The surface this nanobody covers is a hydrophobic stretch of beta strands bordered by largely polar loops. It belongs to a beta/gamma crystallin 'Greek key' domain-containing protein from Solitalea koreensis, and the sequence may be just one domain of it.

Target: MIDNHLPGKYITVYDKCNYSGKQFNLKPGVYGQSQFNSTMYKKVSSIKIPPGFIVKVFTGDDFNGTTAIYTKSVACLDSVFNNNIGSVIIEQVGSRPVGSH

Starting nanobody: QVQLQESGGGLVQPGGSLRLSCTASESILGIYYIGWYRQISGKERELVARILIGDGRIDYSDSVKGRFTITRDNTKNTVYLQMNSLKRGDTAVYYCNAMRILRIDTYNIWGQGTQVTVSS

All structures here are predicted, and each outcome reflects a computed assessment of the interface rather than a measurement. Numbering runs sequentially along each chain, not by an antibody scheme.

Initially, the binder's Y32 (CDR1), M99 and I101 (CDR3) gather around target F63, while I104 lies on target I54 and K56. In CDR2, R50 pairs with target D62 and R57 hydrogen-bonds to target S34. Each candidate mutates the template, the best binder so far.

## Candidate 1

What do G30->Q in CDR1 and I101->L and L102->T in CDR3 do together? They bring a large predicted loss, with no reliable pose. Of the original residues, only I101 is well engaged, against target V30, F63 and I89. Leucine's different branching may fit poorly there, though the mutations cannot be separated.

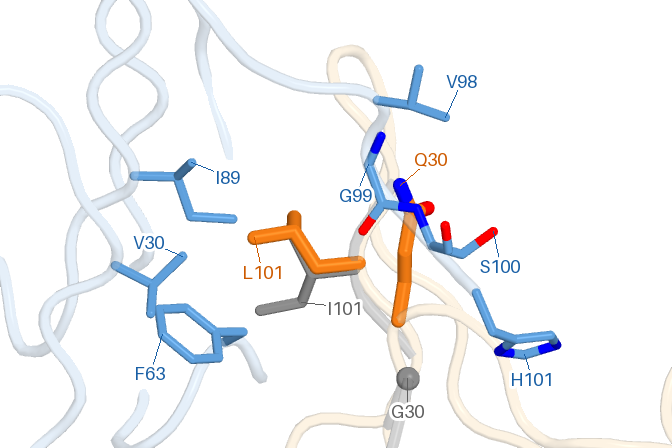
I101->L and G30->Q laid onto the earlier pose near target V30, F63 and I89, with old side chains gray, new ones orange and target residues blue. Only one of the repeated predictions is pictured each time, with dashes for its possible hydrogen bonds; the text counts only contacts that most of the models share.

## Candidate 2

How does L52->Y in CDR2 fare? It comes out ahead in the prediction and becomes the template. Leucine only grazes target S34 and Q35, whereas tyrosine hydrogen-bonds to target D62, which plausibly explains the gain. Binder Y33 also bonds to target N64, while R50 loses its salt bridge.

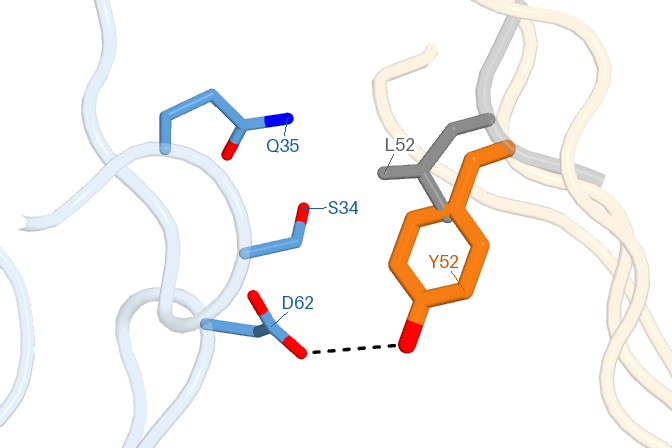
L52->Y beside target S34, Q35 and D62.

## Candidate 3

Does R103->F in CDR3 make a difference? The prediction is essentially level, so the template stays. Arginine rests against target E91. The ring adds target I54 and V93, and binder R50 regains its salt bridge, but the extra contact brings no clear benefit.

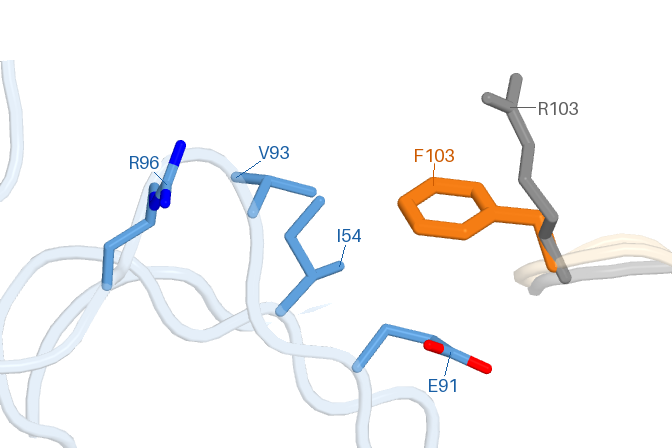
R103->F near target I54, E91 and V93.

## Candidate 4

What follows from G54->I and R57->K in CDR2 with T106->V in CDR3? A predicted gain follows, and all three enter the template. Threonine touches target F58, while the nonpolar valine meets both F58 and F63, a natural match for aromatic rings. The new isoleucine skims target Q35, and lysine gives up arginine's bond to target S34, which binder D55 now bonds to. This candidate alone cannot assign the credit.

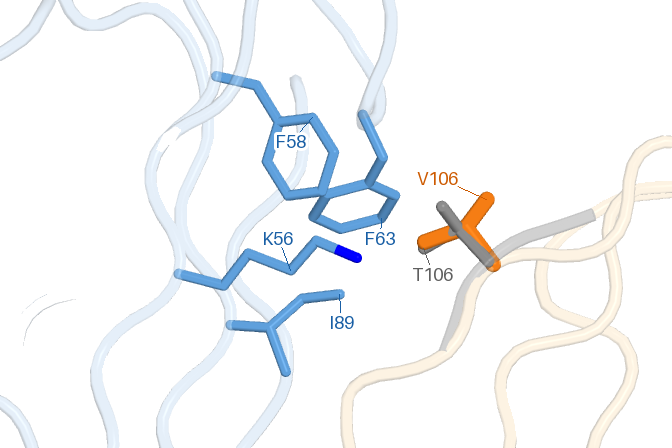
T106->V beside target F58 and F63.

## Candidate 5

What about Y32->F and Y33->F in CDR1, with Y52->R? The candidate falls behind in the prediction, and its pose shifts. F32 still lies on target V30 and F63 but, lacking a hydroxyl, loses the bonds to target G32, Q35 and D62. F33 leans on target D62, while R52 loses tyrosine's bond to it. The missing hydrogen bonds are a likely cause.

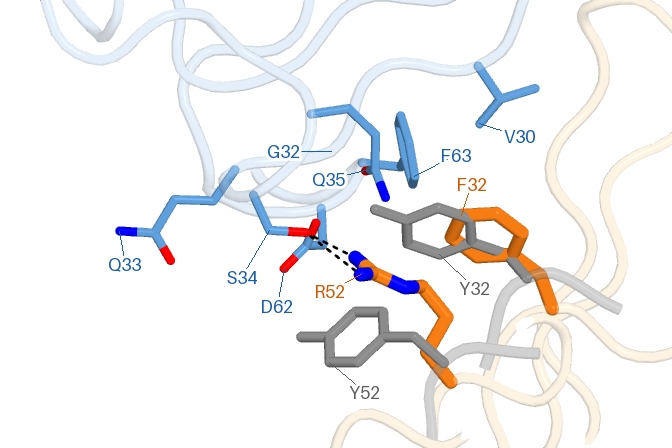
Y32->F and Y52->R among target V30, Q35, D62 and F63.

## Candidate 6

How does Y52->R do alongside R103->Y? The pair gives a predicted loss. Despite its positive charge, R52 again fails to replace tyrosine on target D62. Y103 forfeits arginine's salt bridge to target E91 in this template and makes only glancing contacts. Either change could be responsible.

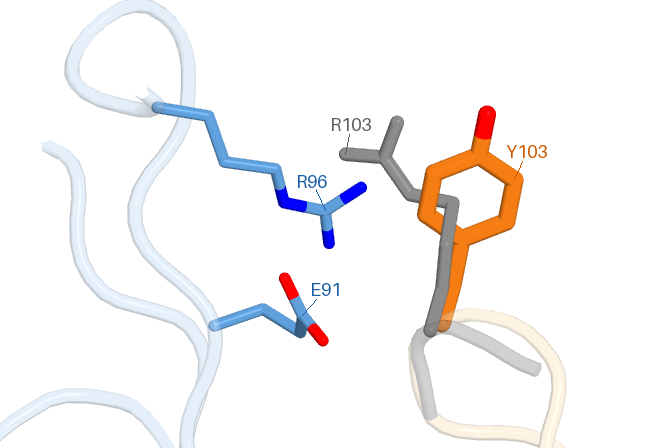
R103->Y near target E91 and R96.

## Candidate 7

Where do Y52->V, I104->E and V106->Y lead? They land far behind in the prediction, without a dependable pose. Valine cannot hydrogen-bond to target D62 as tyrosine does. Glutamate puts a negative charge where isoleucine meets target I54, I89 and the acidic E91, and tyrosine may crowd target F58 and F63.

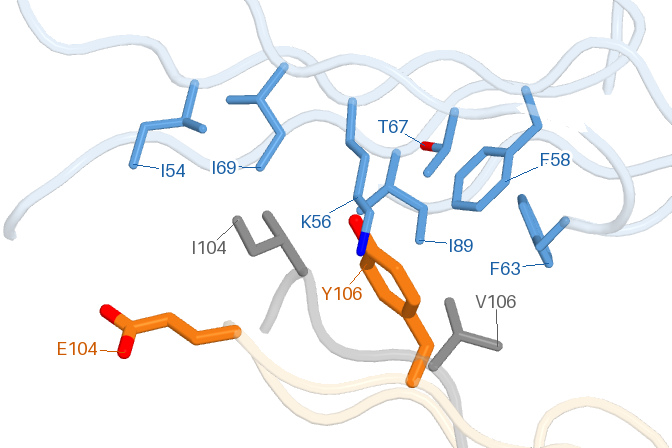
I104->E and V106->Y laid onto the earlier pose near target I54, F58, F63 and I89.

## Candidate 8

What happens with D55->E, M99->I and I104->V? The predicted loss is large. E55 bonds to target Q35 as well as S34, but I99 mostly gives up methionine's contact with target F63. The smaller V104 keeps its backbone bond to target K56 yet no longer reaches target E91. Looser packing may contribute, though the contacts hardly explain so steep a drop.

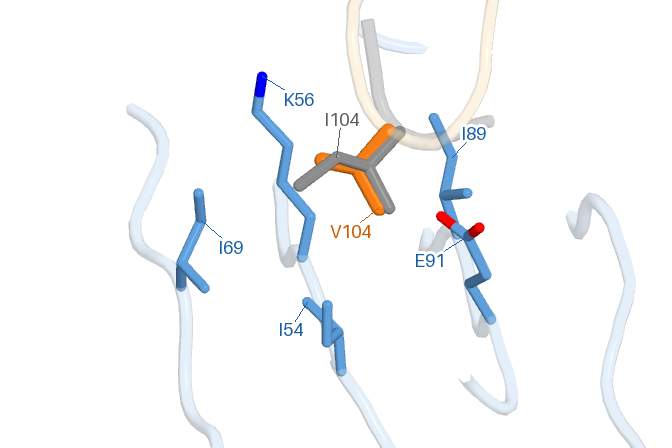
I104->V among target I54, K56, I89 and E91.

## Candidate 9

And Y52->F with L102->F and R103->E? This set comes out behind in the prediction. F52 stays against target D62 but cannot hydrogen-bond to it, and E103 replaces a salt bridge with a like charge beside target E91. Both look unfavorable, while position 102 makes no lasting contact before or after.

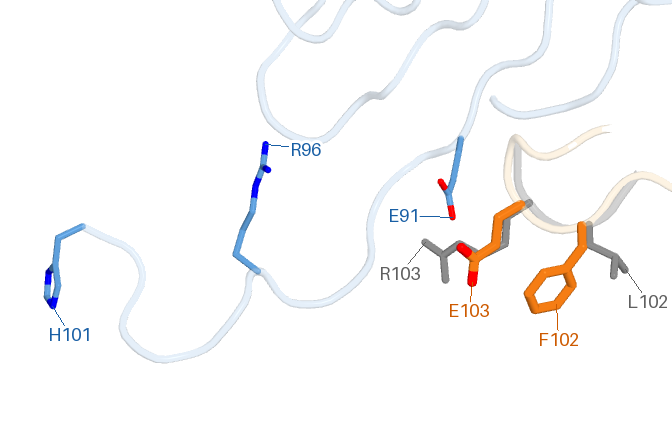
R103->E and L102->F near target E91, R96 and H101.

## Candidate 10

What comes of D55->F, L102->G and I104->V? The result is a large predicted loss and no trustworthy pose. Phenylalanine cannot keep aspartate's bond to target S34, glycine may loosen CDR3, and valine offers less bulk to target I54 and I89. Their separate effects are unknown.

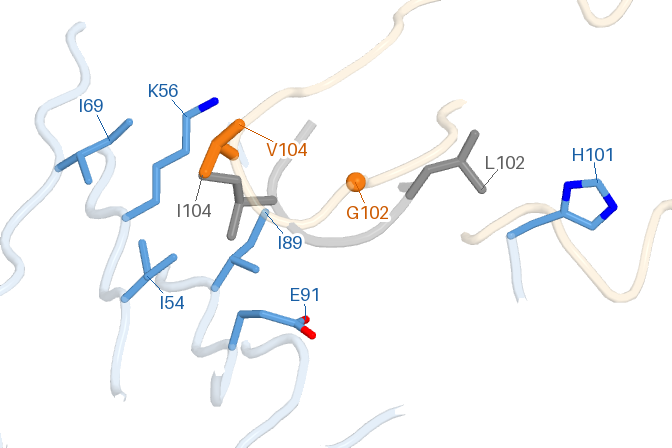
I104->V and L102->G laid onto the earlier pose near target I54, I89 and E91.

## Candidate 11

What is the effect of R50->H with Y52->F in CDR2? The prediction puts it far behind, with no convincing pose. In the template, R50 forms a salt bridge with target D62 and Y52 hydrogen-bonds to it. Removing both partners may leave that carboxylate poorly satisfied.

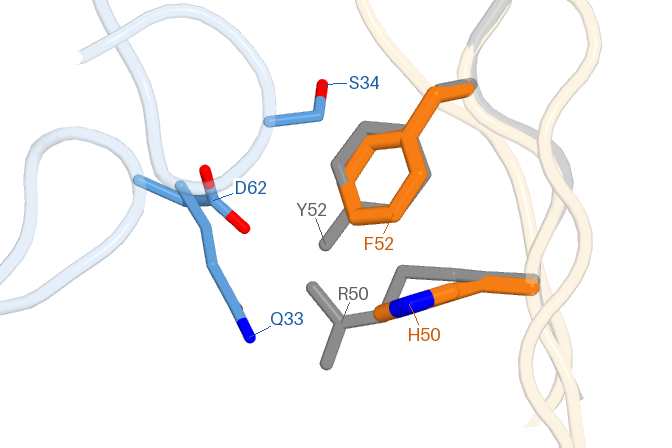
Y52->F and R50->H laid onto the earlier pose near target Q33, S34 and D62.

## Candidate 12

Does V106->T alone change anything? Yes, it gives a predicted loss. Threonine still touches target F58 and F63, though binder I104 loses contact with target E91. Because the swap replaces a methyl with a hydroxyl at similar size, this aromatic patch appears to prefer a nonpolar partner.

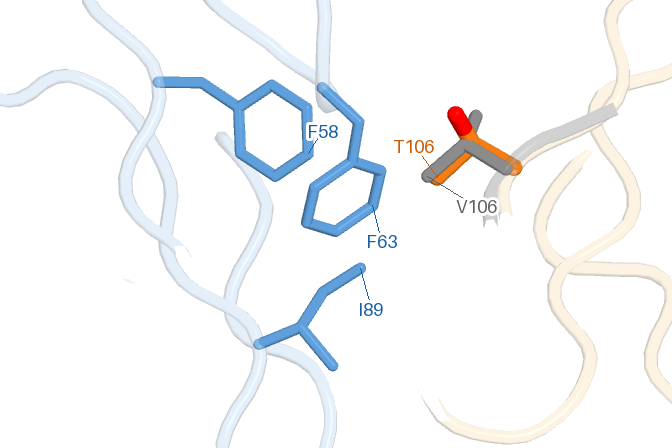
V106->T against target F58, F63 and I89.

## Candidate 13

How do I104->E and V106->L fare together? They come out far behind in the prediction, and no pose is reliable. Glutamate again brings charge to the spot between target I54, I89 and E91. Leucine stays nonpolar but may be too large beside target F58 and F63, so the blame is uncertain.

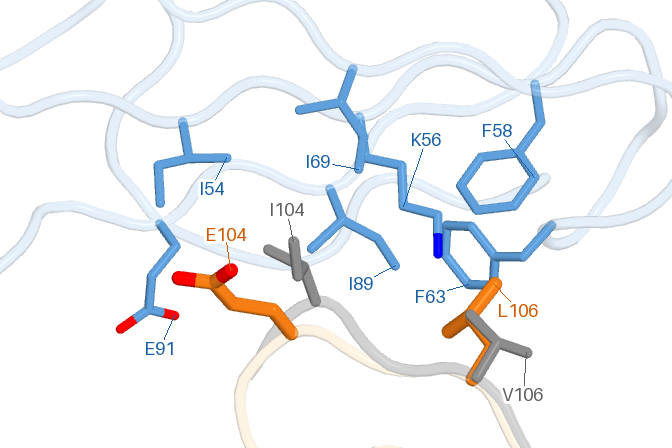
I104->E and V106->L laid onto the earlier pose near target I54, F58, F63 and E91.

## Candidate 14

What results from K57->R, I101->L and R103->P? A large predicted loss results, with the placement in doubt. K57 has only slight contact with target S34 to lose. Leucine again alters the shape facing target V30, F63 and I89, while proline removes the salt bridge to target E91 and constrains CDR3.

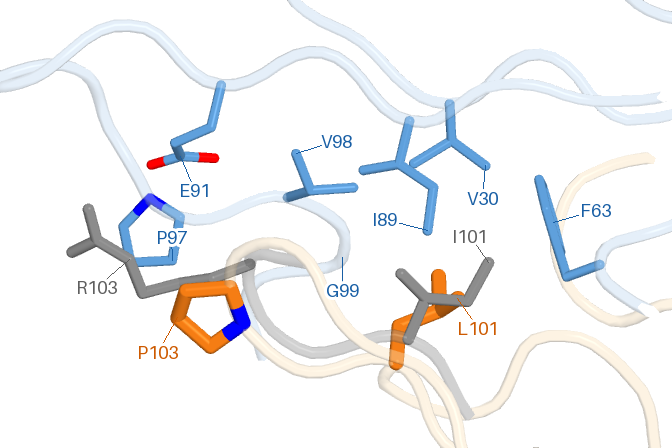
I101->L and R103->P near target V30, F63, I89 and E91.

## Candidate 15

What do G30->S, M99->K and I104->L bring? They bring a predicted gain and form the next template. K99 trades methionine's contact with target F63 for hydrogen bonds to target N64 and the D62 backbone, which suits this polar loop. L104 keeps isoleucine's contacts and adds packing against target K56, while S30 just brushes target G99. No mutation can be credited alone.

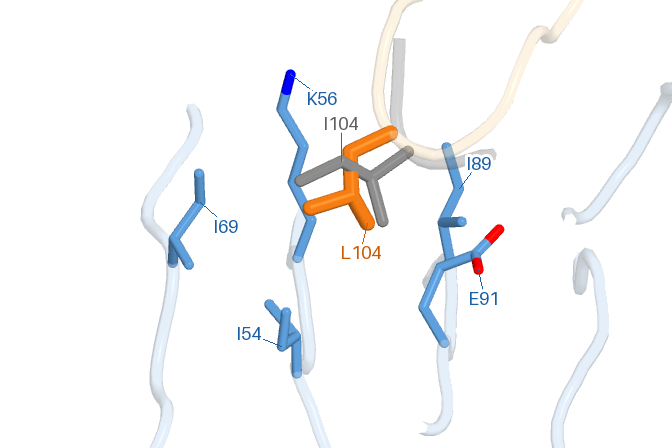
I104->L among target I54, K56, I89 and E91.

## Candidate 16

Where do Y32->I, Y33->N and R103->I leave the design? It ends far behind in the prediction, with no credible pose. Y32 spans target V30, Q35, D62 and F63, and isoleucine has neither its ring nor its hydroxyl. That seems the likeliest cause, since Y33 only grazes target D62, although R103's contacts with target P97 and V98 may matter too.

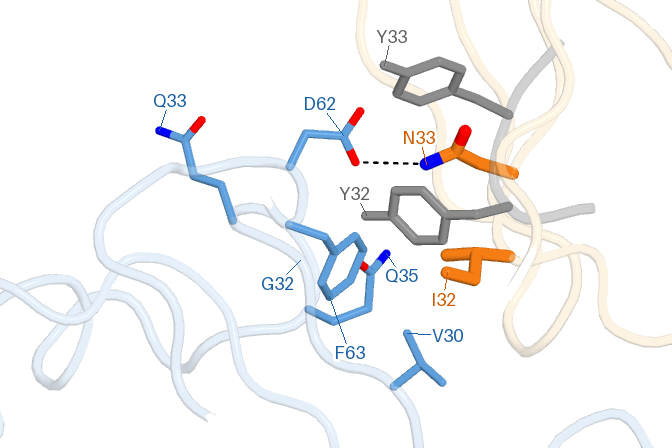
Y32->I and Y33->N near target V30, Q35, D62 and F63.

## Candidate 17

How does I31->L in CDR1 combine with R103->Y? The pair moves ahead in the prediction and becomes the template. Y103 rests on target E91, whereas arginine in the preceding template lies by target P97 and V98. Binder K57 now packs against target S34, and position 31 has no stable contact either way. The contacts leave the gain largely unexplained.

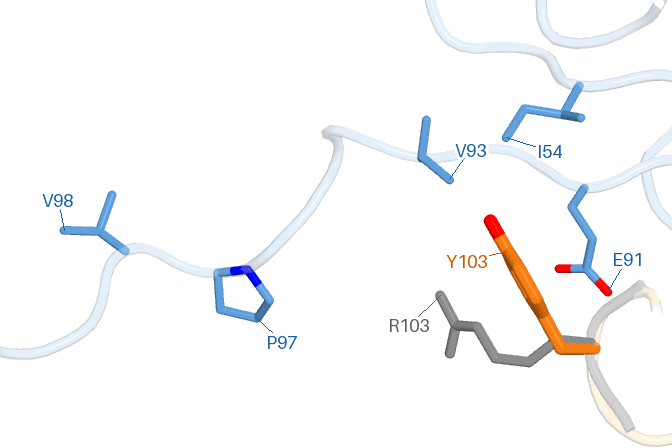
R103->Y near target E91, P97 and V98.

## Candidate 18

What about R50->F, Y52->F and I54->L, all in CDR2? The prediction shows a large loss. F50 drops arginine's light contact with target Q33 and D62, and F52 loses the bond to D62 and most of its packing. The binder's L54 meets target V30 instead of Q35. Stripping polar groups from beside the aspartate is a plausible cause.

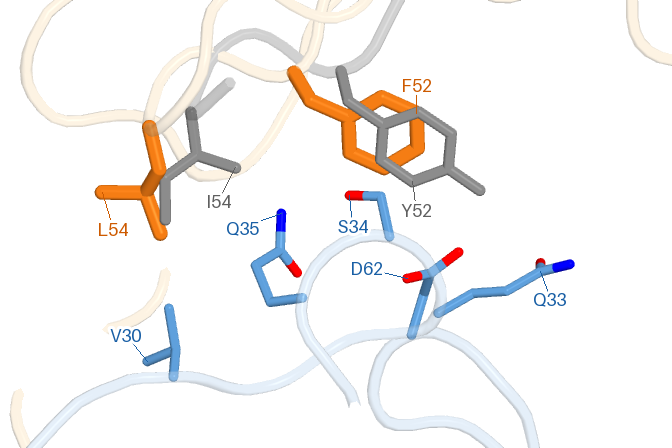
Y52->F and I54->L near target V30, S34, Q35 and D62.

## Candidate 19

How do Y52->L, I54->R and Y103->R turn out? They trail the template in the prediction. R54 exchanges contact with target Q35 for a bond to the target's V30 backbone, and R103 touches target E91, P97 and V98. L52 loses target D62, which probably matters, given candidate 2.

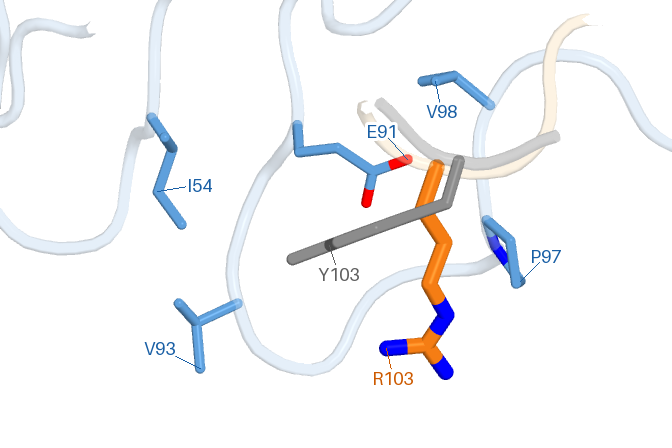
Y103->R near target E91, P97 and V98.

## What this target wants

The best design is candidate 17, with a confidently modelled interface and a large predicted gain over the start. It carries G30->S, I31->L, L52->Y, G54->I, R57->K, M99->K, R103->Y, I104->L and T106->V.

Final nanobody: QVQLQESGGGLVQPGGSLRLSCTASESILSLYYIGWYRQISGKERELVARIYIIDGKIDYSDSVKGRFTITRDNTKNTVYLQMNSLKRGDTAVYYCNAKRILYLDVYNIWGQGTQVTVSS

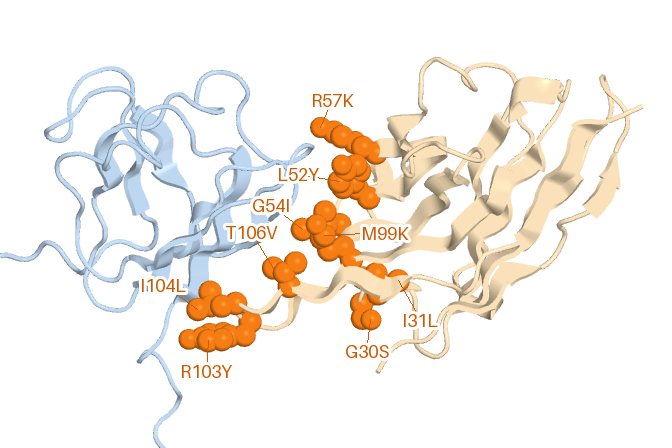
The final complex, with the target pale blue, the binder pale orange and side chains that differ from the start as orange spheres.

On the target's strands, the predictions favor aliphatic binder side chains: isoleucine at 101 against target V30 and F63, leucine or isoleucine at 104 by target K56 and I89, and valine at 106 on target F58 and F63. At the target's loops, they favor hydrogen bonding, especially from tyrosines at binder positions 32 and 52 around target D62. The best design adds D55 and K57 at target S34, and K99 at target D62 and N64. Binder position 103, beside target E91, accepts arginine or an aromatic ring, depending on context.

The predictions disfavor threonine at binder position 106 and giving up the tyrosine at 52. With less certainty, because these mutations only appear in groups, they also argue against replacing the binder's Y32 or R50, leucine at 101, valine at 104, and glutamate at 103 or 104 near target E91.